Student: The target is the SAV-6107-like HEPN domain-containing protein from Streptomyces.

Its sequence is: MTTIRPAAPVPSARTPRLPAPLPPPQPSASTPEELLAAADRLLGTATASTTGVWPRAVALLLRHALEEALRRYWRARTPQLARCSPHAQSLCLESYADPETARRWSTTWAGLSRACHYHGYELAPTYAELCAWRDDVDRVIGALARRTR

The starting minibinder is: MESIEKLRKQFKEAKKLMLKILLFLAREDISPGDEKEILEFIEEYEKIRRMMEKLRADDEEKRRKLSRKMRKFRRKATKFLKRRQ

Structure prediction before any mutation:
């Protein structure tokens, strides 16, 4: 009684119920919109905290949101580019698709990167600066989402 | 000896853990003690990220140091997240 074949790996397009790898992207952890929302929650509670953790945390979330928005854009169009560095992805966006959004992405990413690793003897980014970067991130996410759909 | 490809995979895991810590921080019921510990995670993560950006295949000592730092970071971050579920 050995007629049960091990399931051969089948590169199949004709099996309608083949459960493809179903872990959908984790919506709560990976979408640019959710990362932006998390940054917004930190900005909304920042005045209650006396520690220096929130400015760096906000900057890190916003930078990650930018990177995920661009990666999502390229995964939908030219997946090979989504595997490249964020800088390469931004350069391709500038050269072949949306130079205004690419420049906003790059300028905002650079500011956020400085905010992520300022030294203790440097000034932390201000609340107003973080809010301005937050708004730029929101614009980039919106612009890239409209073109992806 | 850690290859660059293996280091990139380790960094992808470190990034996922750092993201989970940041989402935990964004919850409203965070204790002040957790805030200080999370700041230390953020500072170490950014150091690791900068080392990854400057990584060269011909610098064996820096690859070893980076691998050790990433393993320590991932271990501490996993423990932090497990205790707080």
């Amino acid at each position: 009684m050995t007629t049960i074949r091990p399931a051969a790996p089948v590169p199949s397009a004709r099996t309608p119920r083949l459960p493809a790898p179903l872990p959908p992207p984790q919506p709560s952890a990976s979408t640019p919109e959710e990362l932006l929302a998390a940054a917004d929650r930190l900005l909304g509670t920042a005045t209650a905290s006396t520690t220096g953790v929130w400015p760096r945390a906000v900057a890190l979330l916003l930078r990650h949101a930018l990177e995920e928005a661009l990666r999502r854009y390229w995964r939908a169009r030219t997946p090979q580019l989504a595997r490249c560095s964020p800088h390469a992805q931004s350069l391709c966006l500038e050269s072949y698709a949306d130079p205004e959004t690419a420049r906003r992405w790059s300028t905002t990413w650079a500011g956020l990167s400085r905010a992520c690793h300022y030294h203790g003897y440097e000034l932390a980014p201000t609340y107003a600066e973080l809010c301005a970067w937050r708004d730029d991130v929101d614009r980039v996410i919106g612009a890239l989402a409209r073109r992806t759909r | 000896m850690e290859s660059i490809e293996k280091l990139r995979k380790q960094f992808k895991e470190a990034k996922k853990l750092m993201l989970k810590i940041l989402l935990f921080l964004a919850r409203e019921d965070i204790s002040p003690g957790d805030e200080k510990e999370i700041l230390e995670f953020i500072e170490e993560y950014e150091k690791i990220r900068r080392m990854m950006e400057k990584l060269r295949a011909d610098d064996e000592e820096k690859r070893r140091k980076l691998s050790r730092k990433m393993r320590k970071f991932r271990r501490k971050a996993t423990k932090f997240l497990k205790r707080r579920q």

Tutor: All structures and effects we discuss are computed predictions, not measurements, and real binding may differ.

Student: In the binder's second helix, I42 rests against target R56, A57 and L60. Would I42→L be predicted to mature affinity?

Tutor: No, it erodes predicted affinity. Leucine keeps target R56 and A57 but loses L60, as does binder M18. The differently branched side chain may fit this arrangement less well. The starting design remains our reference.

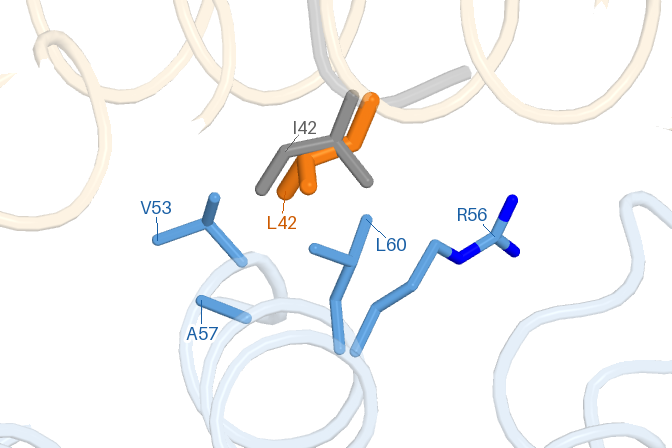
I42→L beside target V53, R56, A57 and L60, with the old side chain gray, the new one orange and target residues blue. Here and below, any dashes link polar atoms that lie close in one sampled model; the discussion ignores those that don't recur across predictions.

Student: Binder E35 hydrogen-bonds to target S49 and T51, and both it and binder L39 touch target V53. Does E35→A + L39→V sacrifice predicted binding strength?

Tutor: Yes, a great deal is sacrificed in the model. Valine still meets target V53, but alanine only grazes it and makes neither hydrogen bond. Losing those bonds to the target's loop is a plausible cause, though the valine may contribute.

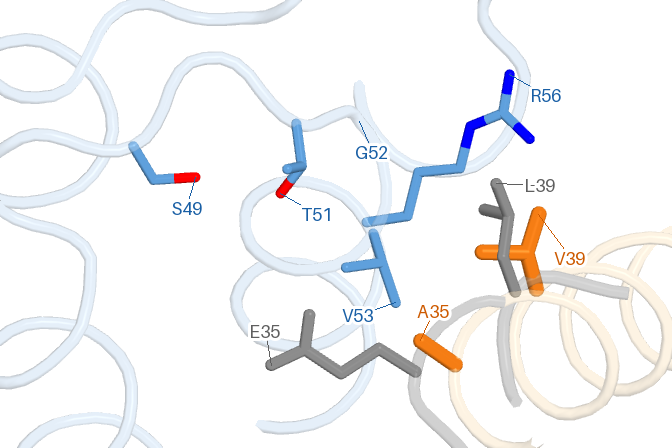
E35→A + L39→V near target S49, T51 and V53.

Student: In the binder's first helix, A26 touches target A38 and L42, and its backbone hydrogen-bonds to target R41. Would A26→L be expected to bind any differently from the reference?

Tutor: Yes, it is expected to bind more strongly. Leucine lies against target R41 and L42, probably covering more nonpolar surface, including the arginine's stem. The gain comes although binder M18 leaves target L60 and binder E43 loses its salt bridge to target R56. This mutant becomes the reference.

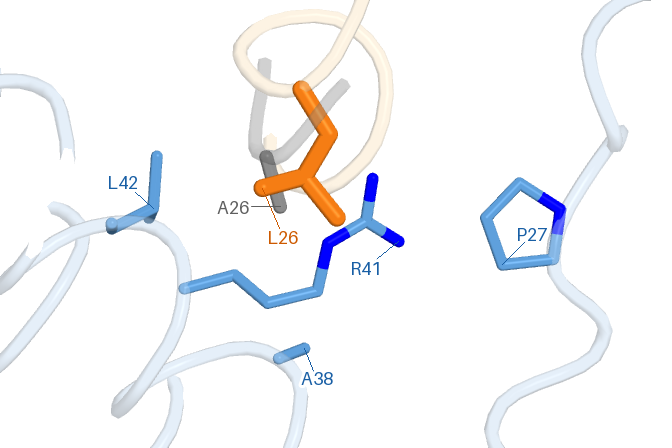
A26→L with target P27, A38, R41 and L42.

Student: Binder L22 nestles among target A57, L60 and L61, while binder E35 now just contacts target V53. Say whether L22→I + E35→D raises predicted binding.

Tutor: It doesn't; predicted binding is flat. Both new residues keep those partners, though binder I42 loses target L60. These conservative substitutions seem tolerated together, but neither is kept.

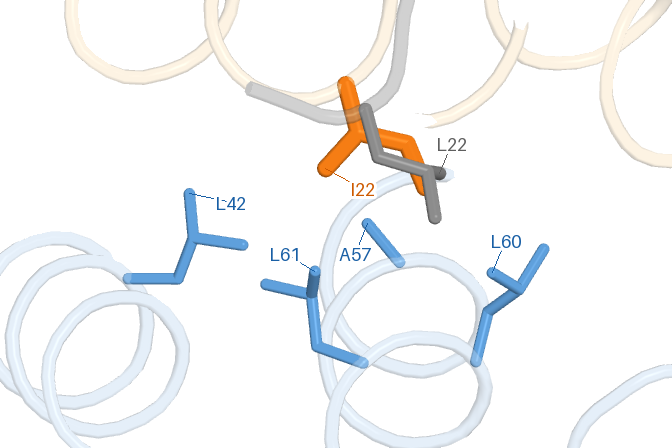
L22→I among target L42, A57, L60 and L61.

Student: Binder L25 touches target V53, and R27, in a binder loop, has no stable partner. Would L25→R + R27→I count as affinity-maturing in the model?

Tutor: No, modelled affinity erodes severely, and the binder can no longer be placed reliably. With no new contacts to read, I can only suspect that arginine's charge is unwelcome at a nonpolar patch; the isoleucine's effect can't be separated out.

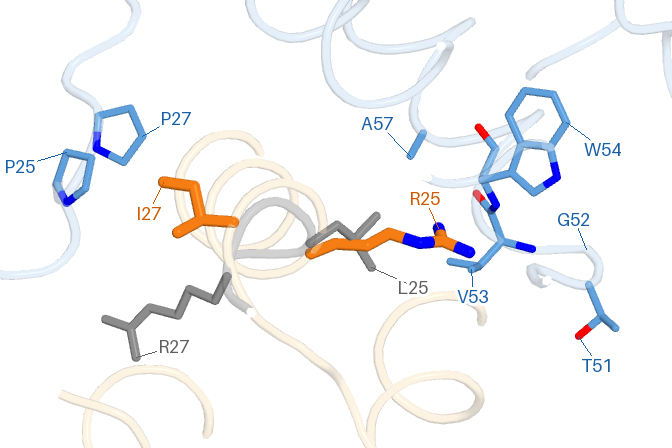
L25→R + R27→I laid onto the reference pose, near target P27, V53, W54 and A57.

Student: Binder L26 lies against target R41 and L42. Is L26→K predicted to sacrifice strength?

Tutor: Yes, predicted strength falls sharply. Lysine puts a positive charge near target R41, and the binder shifts: its L25 gains target W54, its I42 loses target L60, and its E46 loses target H117. Repulsion in place of hydrophobic packing is the likely reason.

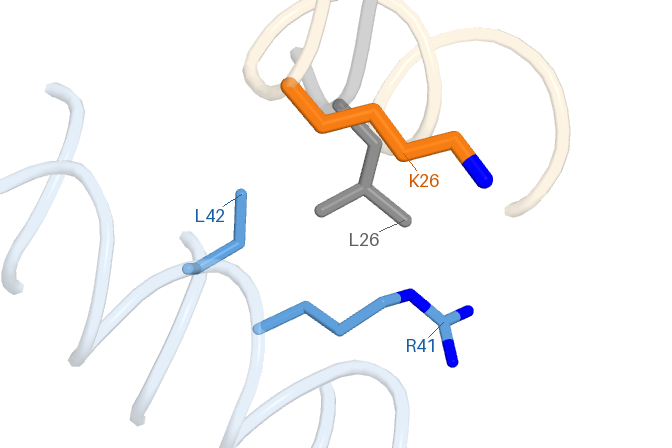
L26→K by target R41 and L42, with the old binder laid onto the new pose.

Student: In the reference, binder I42 contacts target R56, A57 and L60. Would I42→K change how the binder is predicted to hold on?

Tutor: Yes, it is predicted to bind far more weakly, and no trustworthy placement emerges. Presumably lysine would bury a charge against nonpolar surface, beside the target's positive R56.

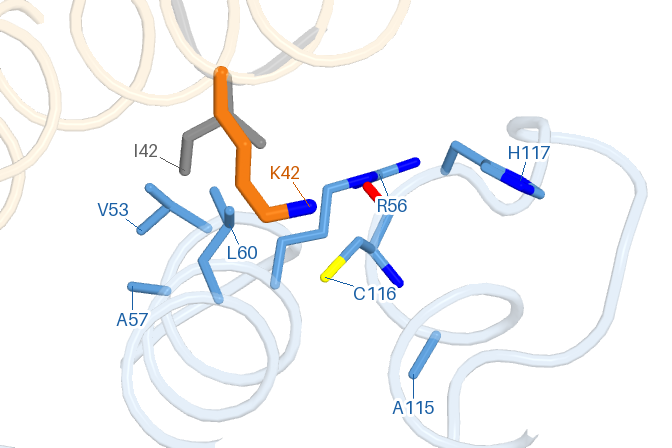
I42→K laid onto the reference pose, near target R56, A57 and L60.

Student: Binder E46, in the second helix, forms a salt bridge with target R63 and touches target C116 and H117. Say whether E46→D raises computed binding.

Tutor: It doesn't; it lowers computed binding. Aspartate retains the bridge and both other partners, so the contacts don't explain the loss. Perhaps the shorter side chain reaches them with poorer geometry.

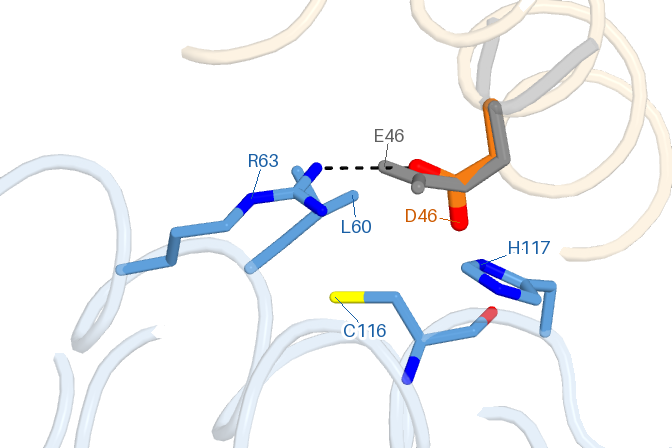
E46→D with target L60, R63, C116 and H117.

Student: Binder L22 meets target A57, L60 and L61, and binder L26 meets target R41 and L42. Would L22→I + L26→F be expected to mature affinity?

Tutor: No, expected affinity stays flat. Both keep their partners, and phenylalanine adds target A38. Binder E35 also reaches target T51, and binder E43 regains its bridge to target R56. The leucines may already supply most of the useful packing, and they stay.

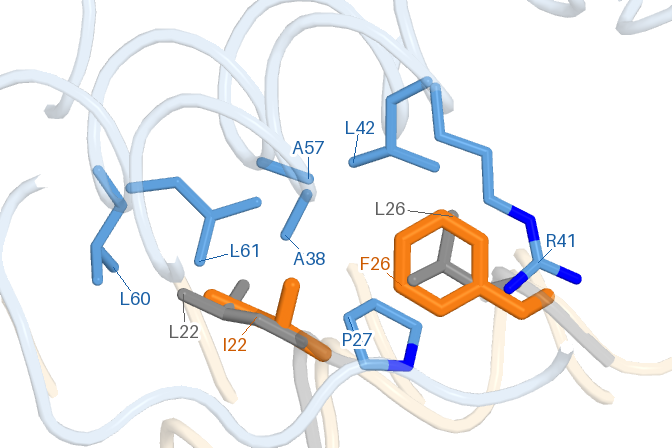
L22→I + L26→F among target A38, R41, L42, A57, L60 and L61.

Student: Binder K15 touches target H64. Binder R49 forms a salt bridge with target E67 and lies against the target's positive R63. Does K15→Q + R49→F sacrifice modelled strength?

Tutor: No, modelled strength improves. Glutamine keeps target H64, phenylalanine settles against target R63 and W109, and binder E53 also reaches that tryptophan. Replacing charge repulsion with aromatic packing may outweigh the lost bridge, but neither substitution can be credited alone. Both join A26→L in the reference.

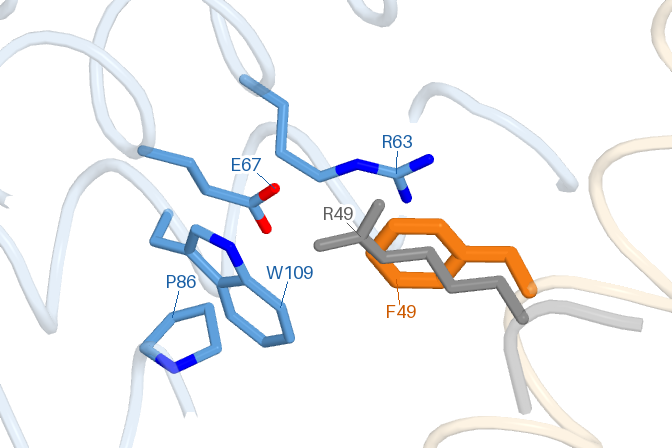
R49→F with target R63, E67, P86 and W109.

Student: Neither K16 in the binder's first helix nor Q85 at its tail has a lasting target contact. Would K16→R + Q85→A be predicted to bind any differently?

Tutor: No, essentially no differently in the prediction. Neither new residue engages the target steadily, which probably explains it. The reference stands.

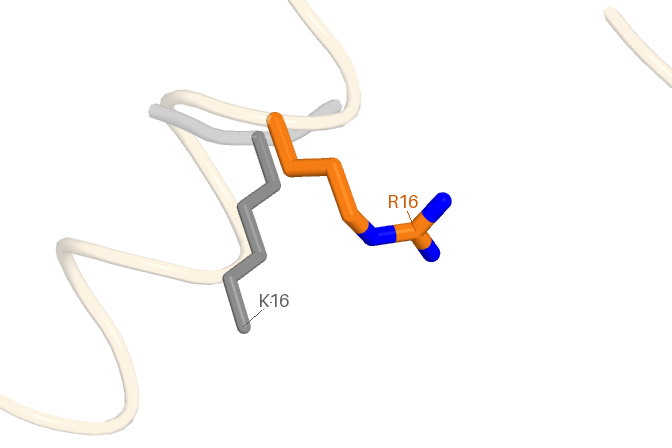
K16→R, with no target residue near enough to draw.

Student: Binder F49 rests on target R63 and W109. Would the model treat F49→Y as affinity-maturing?

Tutor: No, modelled affinity is level. Tyrosine keeps both contacts and adds a hydrogen bond to target E67, which may merely repay the cost of taking these polar groups out of water. Phenylalanine stays.

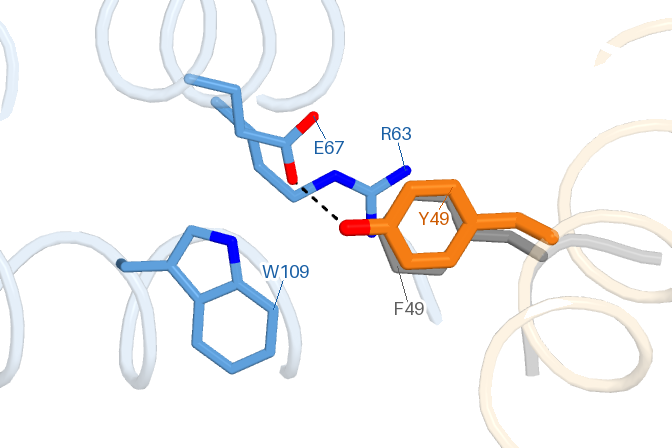
F49→Y beside target R63, E67 and W109.

Student: Binder K16 still has no regular partner. Does K16→R by itself sacrifice predicted strength?

Tutor: No, predicted strength is preserved. Arginine just brushes target S28, and binder E35 gains a hydrogen bond to target W54. Position 16 seems too peripheral for this exchange to matter, and lysine remains.

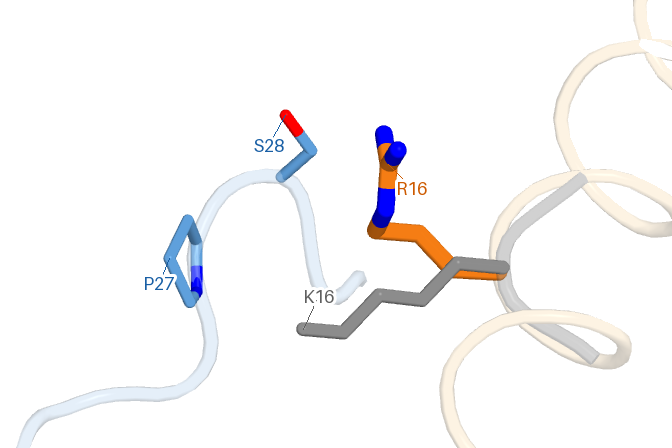
K16→R near target P27 and S28.

Student: Binder R50, in the second helix, leans on target H117. Would R50→D make any difference to computed binding?

Tutor: No, computed binding is much the same. Aspartate lets go of target H117, while binder E53 gains a hydrogen bond to target H87. Either the arginine's contact is worth little or the new bond compensates. The reference is unchanged.

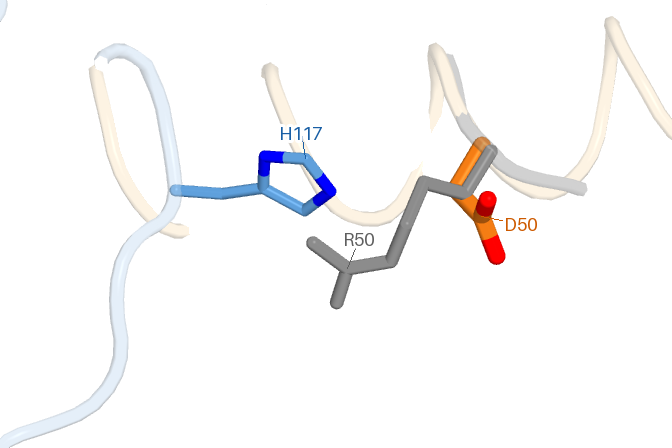
R50→D next to target H117.

Student: Binder L25 now sits against target L42 and V53. Say whether L25→F raises predicted binding.

Tutor: It doesn't; predicted binding drops. Phenylalanine keeps both partners and adds target W54 and A57, so lost contacts aren't the explanation. The rigid ring may crowd a site that suits leucine: touching more residues need not mean fitting better.

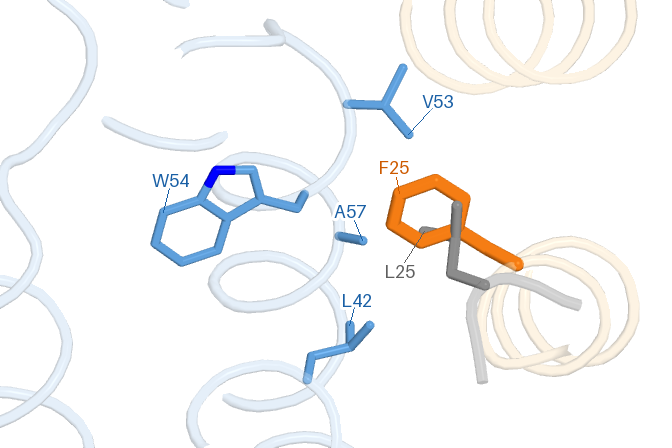
L25→F among target L42, V53, W54 and A57.

Student: Binder E43 currently has no consistent partner, and binder R50 touches target H117. Would E43→D + R50→D be expected to mature affinity?

Tutor: No, expected affinity stays flat. Binder D43 forms a salt bridge with target R56, and binder D50 touches and hydrogen-bonds to target H117. Competition from water may leave these polar pairings with little net value. Neither is carried forward.

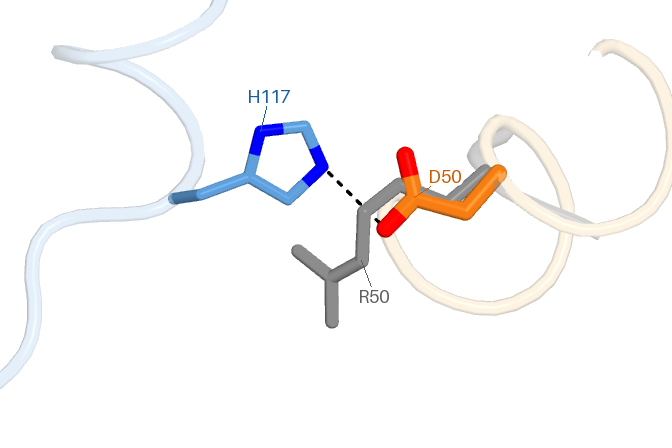
R50→D beside target H117.

Student: Binder Q15 contacts target H64, and binder R50 contacts target H117. Does Q15→Y + R50→Q sacrifice computed strength?

Tutor: Yes, computed strength is sacrificed, although both contacts persist and offer no explanation. Since position 50 tolerates even aspartate, the bulky tyrosine is the likelier cause, but this mutant doesn't isolate it.

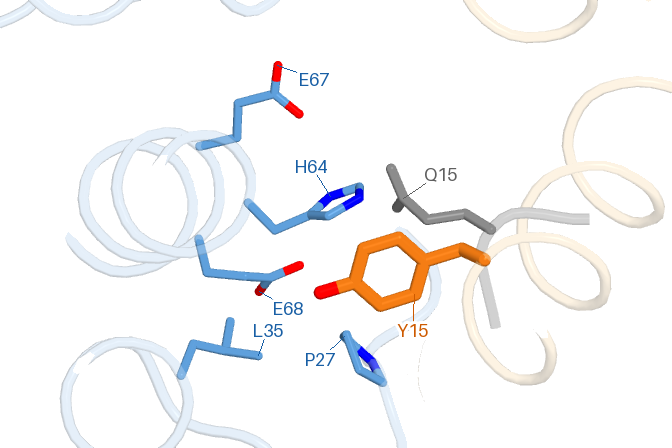
Q15→Y near target L35, H64, E67 and E68.

Student: In the first helix, binder L19 touches target L35. Would L19→F be predicted to bind any differently from the reference?

Tutor: No, the prediction is essentially the same. Phenylalanine keeps target L35 and also reaches L61. There seems to be room for a ring here without any reward for it, so leucine stays.

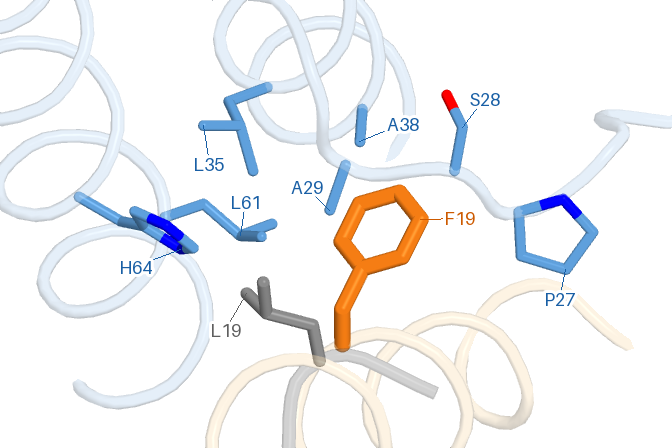
L19→F with target L35, A38, L61 and H64.

Student: Binder I42 now rests only on target R56 and A57. Say whether I42→L raises modelled binding in this reference.

Tutor: It doesn't; modelled binding is flat, and isoleucine is retained. Leucine keeps both partners, and binder E35 gains a hydrogen bond to target S49. The same substitution is unfavorable in the starting design, so its effect seems to depend on the surroundings; here it has no contact with target L60 to lose.

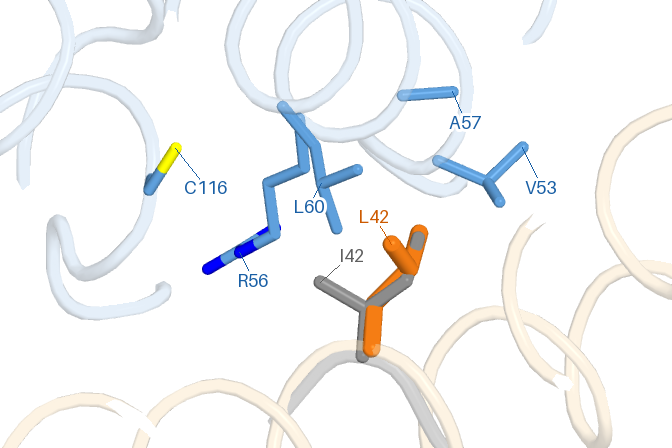
I42→L beside target V53, R56, A57 and L60.

Student: Which design comes out best overall?

Tutor: The one carrying A26→L + K15→Q + R49→F. It is predicted to bind better than the start, with a confidently modelled interface.

Its sequence is: MESIEKLRKQFKEAQKLMLKILLFLLREDISPGDEKEILEFIEEYEKIFRMMEKLRADDEEKRRKLSRKMRKFRRKATKFLKRRQ

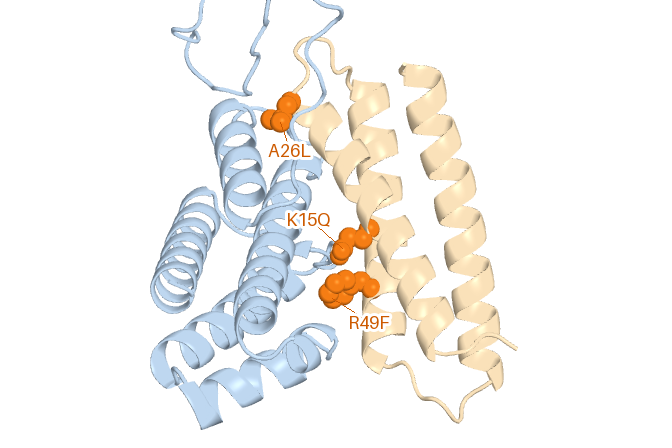
The whole final complex, with the target pale blue, the binder pale orange and side chains that differ from the start as orange spheres.

Student: What does this target want from a binder?

Tutor: The predictions favor a largely hydrophobic face spread over two helices. On the first, binder L19 meets target L35, binder L22 meets target A57, L60 and L61, and binder L25 and L26 cover target R41, L42 and V53. Position 26 prefers leucine to alanine. Phenylalanine is tolerated at 19, and at 26 alongside L22→I, but position 25 does better with leucine.

On the second helix, binder I38 and L39 cover target V53, binder I42 meets target R56 and A57, and binder Y45 meets target L60. The predictions favor an aliphatic residue at 42, with isoleucine the safer choice, and glutamate over aspartate at 46, facing target R63. They also favor an aromatic ring at 49, against target R63 and W109, in combination with glutamine at 15.

They argue against lysine at binder positions 26 and 42, and against the pairs L25→R + R27→I, E35→A + L39→V and, less severely, Q15→Y + R50→Q. Binder positions 16, 43, 50 and 85 appear more forgiving. Extra hydrogen bonds and salt bridges bring no clear predicted gain here; well-sized nonpolar side chains, with positive charge kept away from the target's arginines, look more promising.